Mutating a nanobody against the flagellar secretion chaperone FliS

The nanobody covers a helical surface of FliS, a flagellar secretion chaperone from Burkholderiales, where tyrosines, leucines and a methionine lie among aspartates, arginines and a glutamate. All structures here are computed, as is every judgment of whether a mutation improves, harms or preserves binding; nothing is measured.

Target sequence: MYGNTSPFASHGQRASTMYNRVGVETDVLQASPHRLVTLLLDGAFDAMTQGIGAIRAGNTEIKNRSLSRAVRILDEGLKAALDLEAGALANDLNDLYAYMCMRLTYANLHADAAAVEECTRLLQPIREAWAGIAPAITEQRAAA

Starting nanobody: EVQLVESGGGLVQAGGSLRLSCVASGIDIASIIMAWYRQPPGNERDWVATIMKRLLFYADSVKGRFTVSRDNAKNTLYLQMNSLEPEDTATYYCWDSKNFIWGQGTLVTVSS

A model of the two together, with the target as the first chain:
Amino acid sequence: MYGNTSPFASHGQRASTMYNRVGVETDVLQASPHRLVTLLLDGAFDAMTQGIGAIRAGNTEIKNRSLSRAVRILDEGLKAALDLEAGALANDLNDLYAYMCMRLTYANLHADAAAVEECTRLLQPIREAWAGIAPAITEQRAAA
Amino acid sequence: EVQLVESGGGLVQAGGSLRLSCVASGIDIASIIMAWYRQPPGNERDWVATIMKRLLFYADSVKGRFTVSRDNAKNTLYLQMNSLEPEDTATYYCWDSKNFIWGQGTLVTVSS
């Protein structure tokens, strides 16, 4: 598909709009697909971490806000960014993100910090693997 | 009528091993996400491990010592626990992500 700026621009505009609400305008609008996913992963971790703290502090308002934000990032950002035709890994990630959305919704309803902690651990190896892709390519070339 | 039945708990000395089983009925566990949680006496429930197809996830406190697996033909989820420590003393529960149900639990006591 040559010159396909419309689906990517539409997708990038959705991610950019979400990050613009938190003051990350220019970098998100011009960010590579790899960087956009990195920002979504970081945002989901931040929201879940804030959610754990809110549950333990008994702050229902921050709990609702932070866990709802985590669900939106997972569902509307990370899950929506997957190319399900790319193979088994993309489909496994789609199922994992859907599971995390369900667990975080449950955690919000029941103030269950353990369920949020599960989700942070589920996402951690994905974030680490994603962060390693671009640096690994650069390091591989430098070491040659 | 979905039911999860845990077994395999018991008293074991520190450094020992146990294998927990969770037999499912009324649901096919092959394609659903399942997890092990544990509840230490007088404390909140903690997450232990999650399995999604071939993807395995572990709490930091059990990583390298515990292994989750399943046998789809027997419709059974397993938790192999090695190098057990007194801190692992808890009632262990398997959890079904599709129906939001827990088993009855199996007690593991690790003596020092």
């Amino acid at each position: 598909m040559y010159g396909n700026t419309s689906p990517f621009a539409s997708h990038g505009q959705r991610a950019s709009t979400m990050y613009n609400r938190v003051g990350v305008e220019t970098d998100v609008l011009q960010a590579s697909p790899h960087r956009l996913v990195t920002l979504l992963l970081d945002g989901a971790f931040d929201a879940m971490t804030q959610g754990i703290g809110a549950i333990r502090a008994g702050n229902t308002e921050i709990k609702n806000r932070s866990l709802s934000r985590a669900v939106r990032i997972l569902d509307e950002g990370l899950k929506a960014a997957l190319d399900l035709e790319a193979g088994a890994l993309a489909n496994d990630l789609n199922d994992l993100y859907a599971y995390m959305c369900m667990r975080l919704t449950y955690a919000n309803l029941h103030a269950d910090a353990a369920a949020v902690e599960e989700c942070t651990r589920l996402l951690q190896p994905i974030r680490e693997a994603w962060a390693g892709i671009a640096p690994a390519i650069t390091e591989q070339r430098a070491a040659a | 009528e979905v039911q999860l039945v845990e077994s395999g708990g018991g008293l074991v000395q520190a450094g020992g091993s146990l294998r927990l089983s969770c037999v499912a009925s009324g649901i096919d566990i092959a394609s659903i996400i399942m997890a092990w949680y544990r509840q230490p006496p007088g404390n909140e429930r903690d997450w232990v491990a999650t399995i999604m197809k071939r993807l395995l996830f572990y709490a930091d406190s059990v990583k390298g010592r515990f292994t989750v697996s399943r046998d789809n033909a027997k419709n059974t989820l397993y938790l192999q626990m090695n190098s057990l420590e007194p801190e692992d003393t808890a009632t262990y529960y398997c959890w079904d992500s599709k129906n939001f149900i827990w088993g009855q639990g199996t007690l593991v006591t690790v003596s020092s």

Residues are numbered sequentially along each chain, not by an antibody scheme. Each trial mutates the parent sequence, meaning the best design so far, and is compared with it.

1. Isoleucine 33 to serine shrinks a side chain in the binder's CDR1 that rests against target Tyr99. The prediction comes out far better than for the parent sequence, and the mutation is kept. Ser33 still touches Tyr99, but contacts shift elsewhere. Binder Tyr37 now leans on target Arg103, and binder Trp47 meets target Leu122 and hydrogen-bonds to Glu118. Meanwhile, binder Thr50 leaves Leu122, and binder Met52 leaves target Asp92 and Asp95. The smaller residue probably lets the framework settle more snugly against the helices.

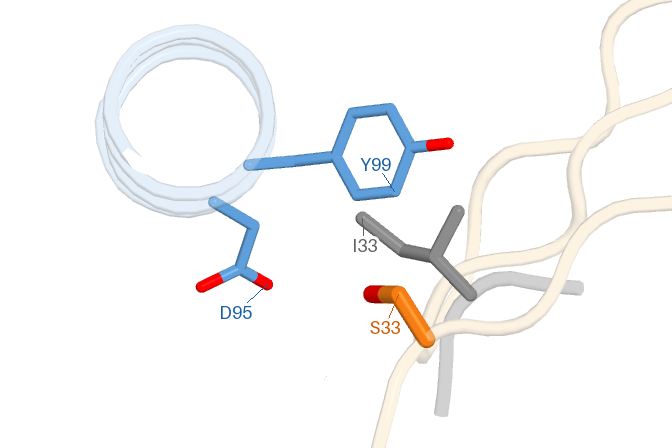
Isoleucine 33 to serine, with the old side chain in gray, the new one in orange, and target Asp95 and Tyr99 in blue. Throughout, dashed lines are the polar contacts of just the one model drawn; some don't hold up in repeat predictions, and the text doesn't count them.

2. Phenylalanine 100 to methionine replaces a CDR3 ring lying against target Met102 and Tyr106. With this mutation, FliS is expected to be held more tightly, so it is carried forward. Methionine touches the same two residues, so the contacts alone do not explain the gain; perhaps a flexible hydrophobic chain fits them more comfortably than a rigid ring.

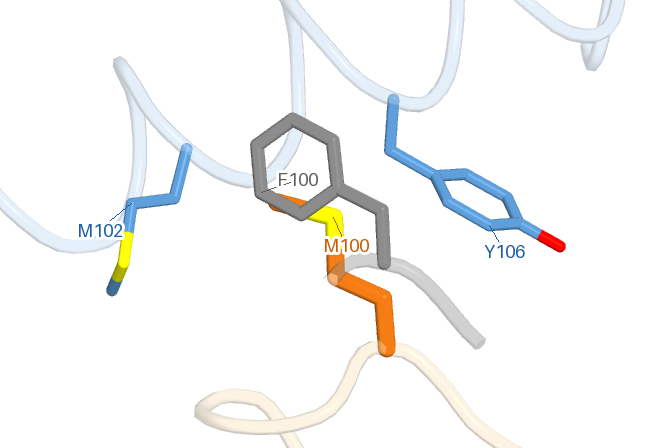
Phenylalanine 100 to methionine, beside target Met102 and Tyr106.

3. Phenylalanine 57 to leucine alters a CDR2 residue that spans target Leu96, Leu122 and Pro125. The change seems to hurt predicted binding badly, and phenylalanine stays. Leucine reaches only Leu122. It is still hydrophobic, but apparently too short to cover this nonpolar patch.

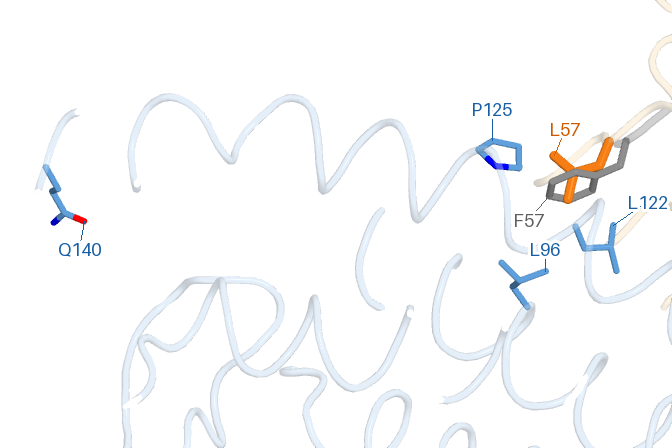
Phenylalanine 57 to leucine, with target Leu96, Leu122, Pro125 and Gln140.

4. Phenylalanine 57 to methionine puts an unbranched chain in place of that same ring on target Leu96, Leu122 and Pro125. The model says this weakens the interface, and the mutation is dropped. Methionine keeps Leu122 and Pro125 but misses Leu96, and a new salt bridge from binder Asp46 to target Arg121 does not make up the difference. Both replacements lose Leu96, which suggests that the breadth of the ring matters.

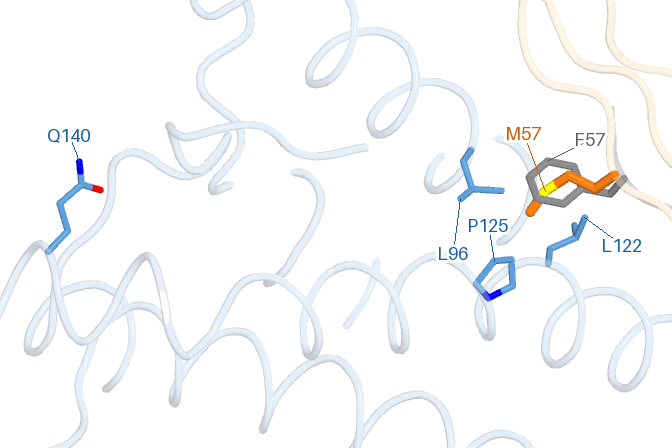
Phenylalanine 57 to methionine, with target Leu96, Leu122, Pro125 and Gln140.

5. Lysine 98 to glutamate reverses the charge of a CDR3 residue that has no lasting contact with FliS. With glutamate in place, the binder is predicted to outperform the parent sequence, and the mutation is retained. Glu98 makes no persistent contact either, so the contacts offer no explanation. Longer-range electrostatics or an effect on loop shape are possibilities.

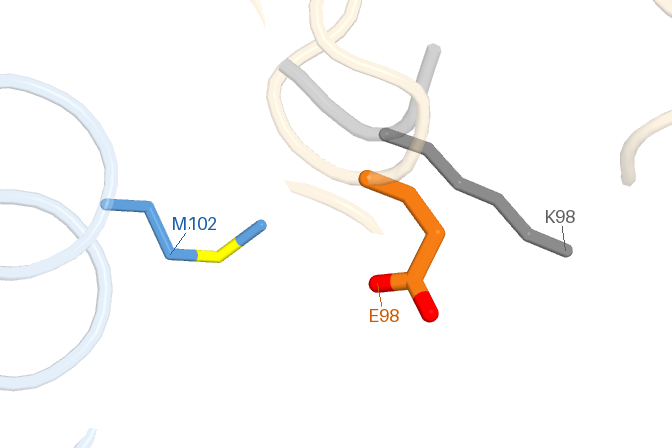
Lysine 98 to glutamate, shown with target Met102.

6. Leucine 56 to threonine puts a smaller, polar residue at a CDR2 position that does not regularly touch the target. The computed result is about equivalent to the parent sequence, which stands. Threonine also stays clear of FliS, presumably why the swap matters so little.

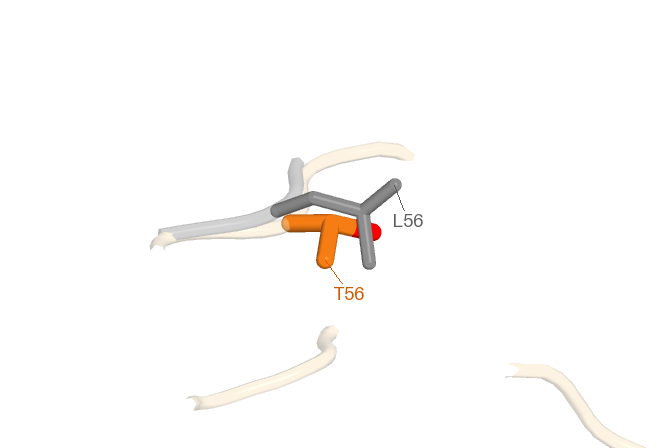
Leucine 56 to threonine, with no target residue close enough to draw.

7. Alanine 30 to serine adds a hydroxyl in CDR1, where the alanine has no settled partner on FliS. Were it adopted, the target would be expected to be held about as tightly, and alanine remains. The serine finds no partner either, so its hydroxyl probably has nothing to add.

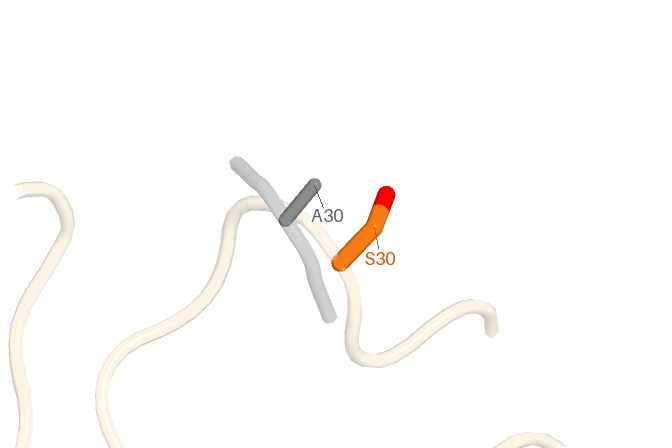
Alanine 30 to serine, with no target residue near enough to show.

8. Serine 97 to tyrosine greatly enlarges a CDR3 residue that sits against target Tyr99. This appears to do serious harm to modelled binding and is discarded. The tyrosine touches target Met102 and Arg103 as well as Tyr99. More contact need not mean a better fit, and the ring likely crowds this part of the interface.

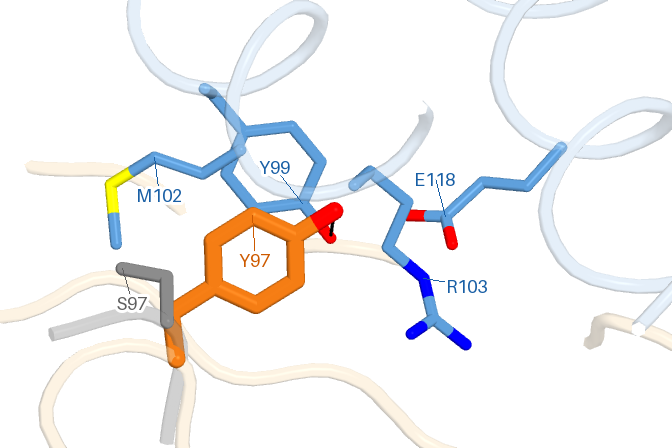
Serine 97 to tyrosine, with target Tyr99, Met102, Arg103 and Glu118.

9. Aspartate 28 to threonine removes a negative charge from a CDR1 position with no stable hold on the target. According to the model, the interface is about as strong as before, and the parent sequence is unchanged. Threonine does not engage FliS either, and the position seems too remote for this charge to count.

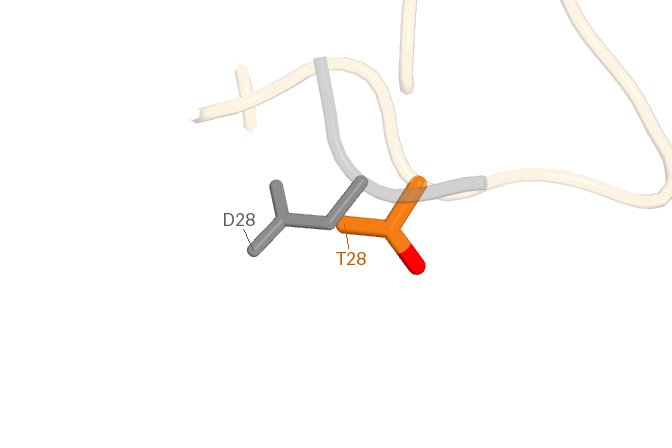
Aspartate 28 to threonine, with no target residue within drawing distance.

10. Serine 97 to alanine takes the hydroxyl off the CDR3 residue beside target Tyr99. With alanine there, the binder roughly matches the parent sequence in the prediction, and serine stays. Alanine preserves the contact with Tyr99, which suggests that the hydroxyl is dispensable and a small side chain is enough.

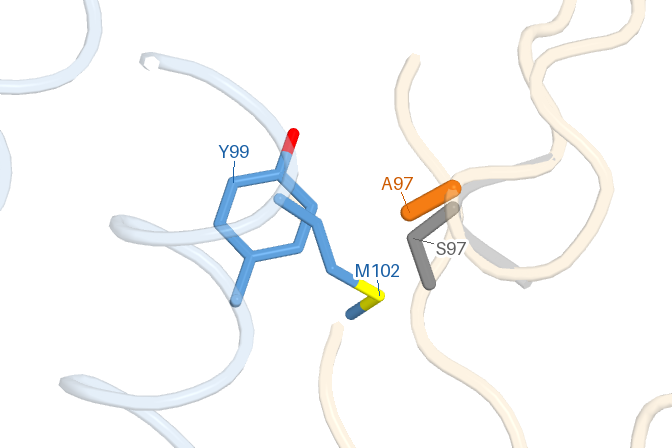
Serine 97 to alanine, with target Tyr99 and Met102.

11. Serine 33 to isoleucine restores the original CDR1 residue where serine now touches target Tyr99. The computed outcome is far worse than for the parent sequence, so serine is retained. Isoleucine also touches Tyr99. Binder Thr50 regains target Leu122, and binder Met52 regains target Asp92 and Asp95. However, binder Tyr37, Trp47 and Thr50 lose their packing against target Arg103, Leu122 and Tyr99, respectively. This largely reverses trial 1, supporting the idea that bulk here changes how the nanobody sits.

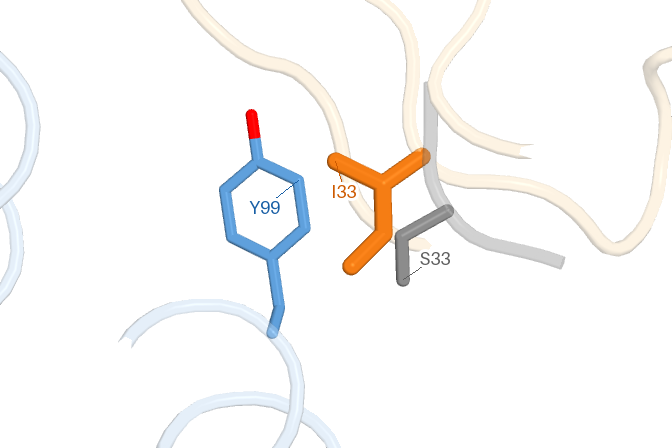
Serine 33 to isoleucine, beside target Tyr99.

12. Serine 97 to leucine brings a larger, hydrophobic side chain to the CDR3 contact with target Tyr99. Should it be adopted, FliS is predicted to be held much more weakly, so it is set aside. Leucine touches target Tyr99 and Met102, while binder Met100 loses its own contact with Met102. Like tyrosine, leucine is probably too bulky for the space.

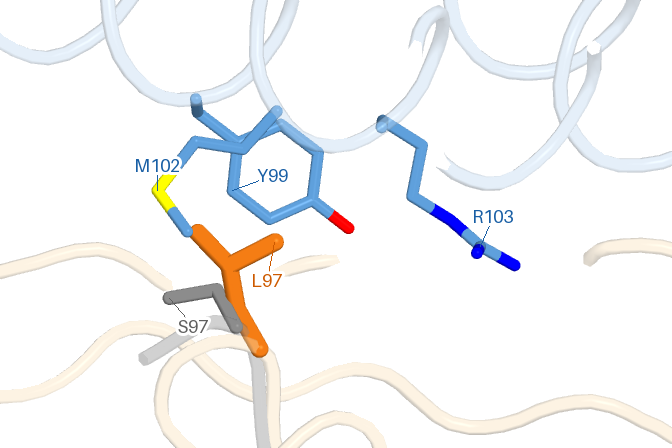
Serine 97 to leucine, with target Tyr99, Met102 and Arg103.

13. Threonine 50 to glutamate changes a CDR2 residue that lies against target Tyr99 and hydrogen-bonds to target Glu118. The change looks very damaging to predicted binding and is not kept. The variant cannot be placed reliably on FliS, so its contacts are unknown. A plausible cause is that a longer, negative side chain replaces a hydrogen-bond donor right beside the negative Glu118.

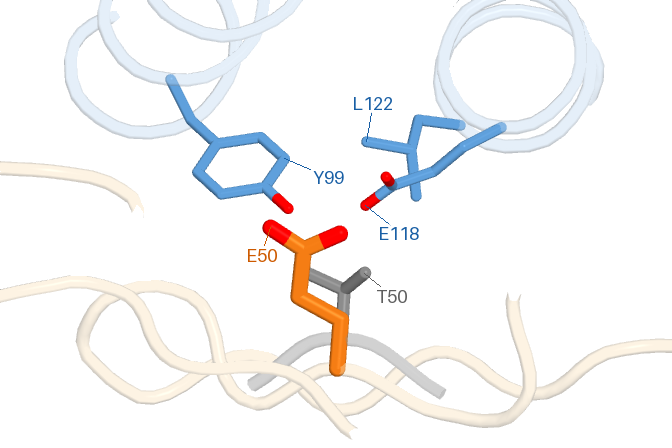
Threonine 50 to glutamate, with the variant overlaid on the earlier design's pose and target Tyr99, Glu118 and Leu122 shown.

14. Methionine 52 to glutamate introduces a charge where CDR2 rests on target Leu96 and Tyr99. The model reports a much weaker interface, and methionine remains. Glutamate touches target Leu96 and Asp95 but loses Tyr99, and binder Tyr37 no longer packs against target Arg103. Repulsion from the nearby Asp95 and the loss of hydrophobic contact probably outweigh a new salt bridge between binder Lys53 and that aspartate.

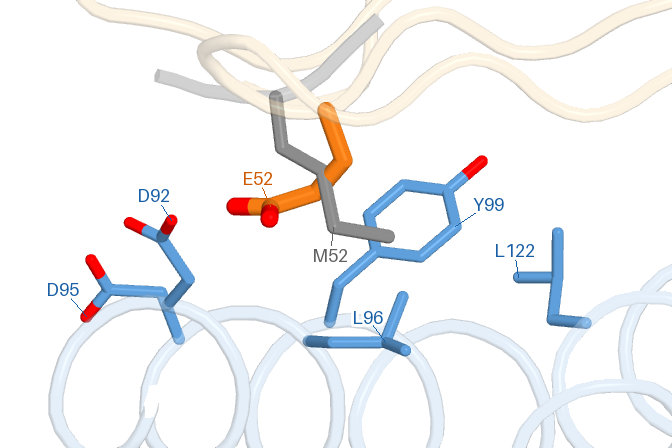
Methionine 52 to glutamate, with target Asp92, Asp95, Leu96, Tyr99 and Leu122.

15. Serine 97 to threonine adds a methyl group to the CDR3 side chain touching target Tyr99. Carrying threonine, the binder is computed to perform about as well as the parent sequence, which is retained. Threonine hydrogen-bonds to target Tyr99 and packs against it, Met102 and Arg103, while binder Met100 loses target Met102. Gains and losses may cancel. Since leucine costs the same Met100 contact and fares far worse, its greater bulk is the likelier culprit in trial 12.

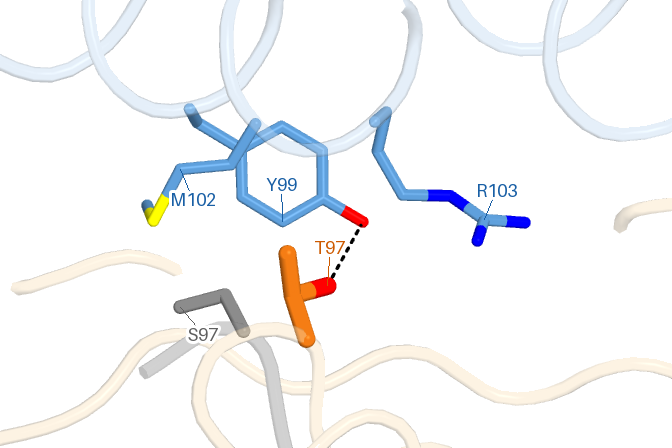
Serine 97 to threonine, with target Tyr99, Met102 and Arg103.

The best design overall combines isoleucine 33 to serine, phenylalanine 100 to methionine and lysine 98 to glutamate. It is predicted to be far better than the starting nanobody, and its interface is modelled with confidence.

Final nanobody: EVQLVESGGGLVQAGGSLRLSCVASGIDIASISMAWYRQPPGNERDWVATIMKRLLFYADSVKGRFTVSRDNAKNTLYLQMNSLEPEDTATYYCWDSENMIWGQGTLVTVSS

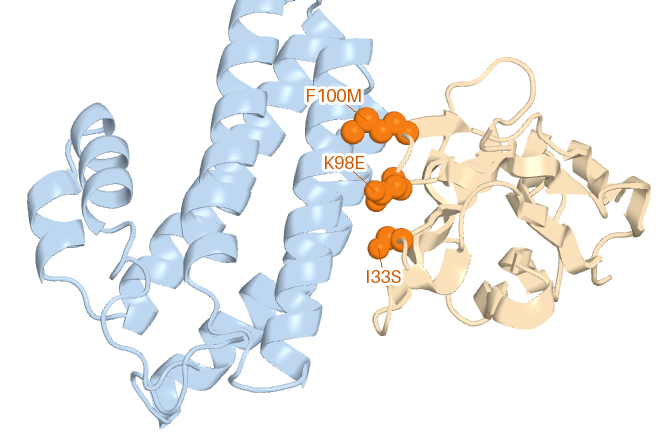
The whole final complex, with FliS in pale blue, the nanobody in pale orange, and the side chains that differ from the start as orange spheres.

For this face of FliS, the predictions favor small binder residues next to target Tyr99: serine over isoleucine at position 33, and serine, alanine or threonine at 97. They favor hydrophobic side chains on the nonpolar patches, with binder Phe57 across target Leu96, Leu122 and Pro125, binder Met52 on target Leu96 and Tyr99, and binder Met100 on target Met102 and Tyr106. At binder position 50 they prefer threonine, which hydrogen-bonds to target Glu118, and at 98 they prefer glutamate to lysine, for reasons that remain unclear.

Other residues support the modelled interface but are untested. Binder Tyr37 hydrogen-bonds to target Arg103 and Glu118, binder Trp47 and Trp95 supply aromatic packing, binder Trp102 hydrogen-bonds to target Tyr106, and binder Arg54 forms a salt bridge with target Asp92. The mutations tried at binder positions 28, 30 and 56 make little computed difference. The predictions argue against bulk at 33 or 97, giving up the ring at 57, and negative charge at 50 or 52, close to the target's own carboxylates.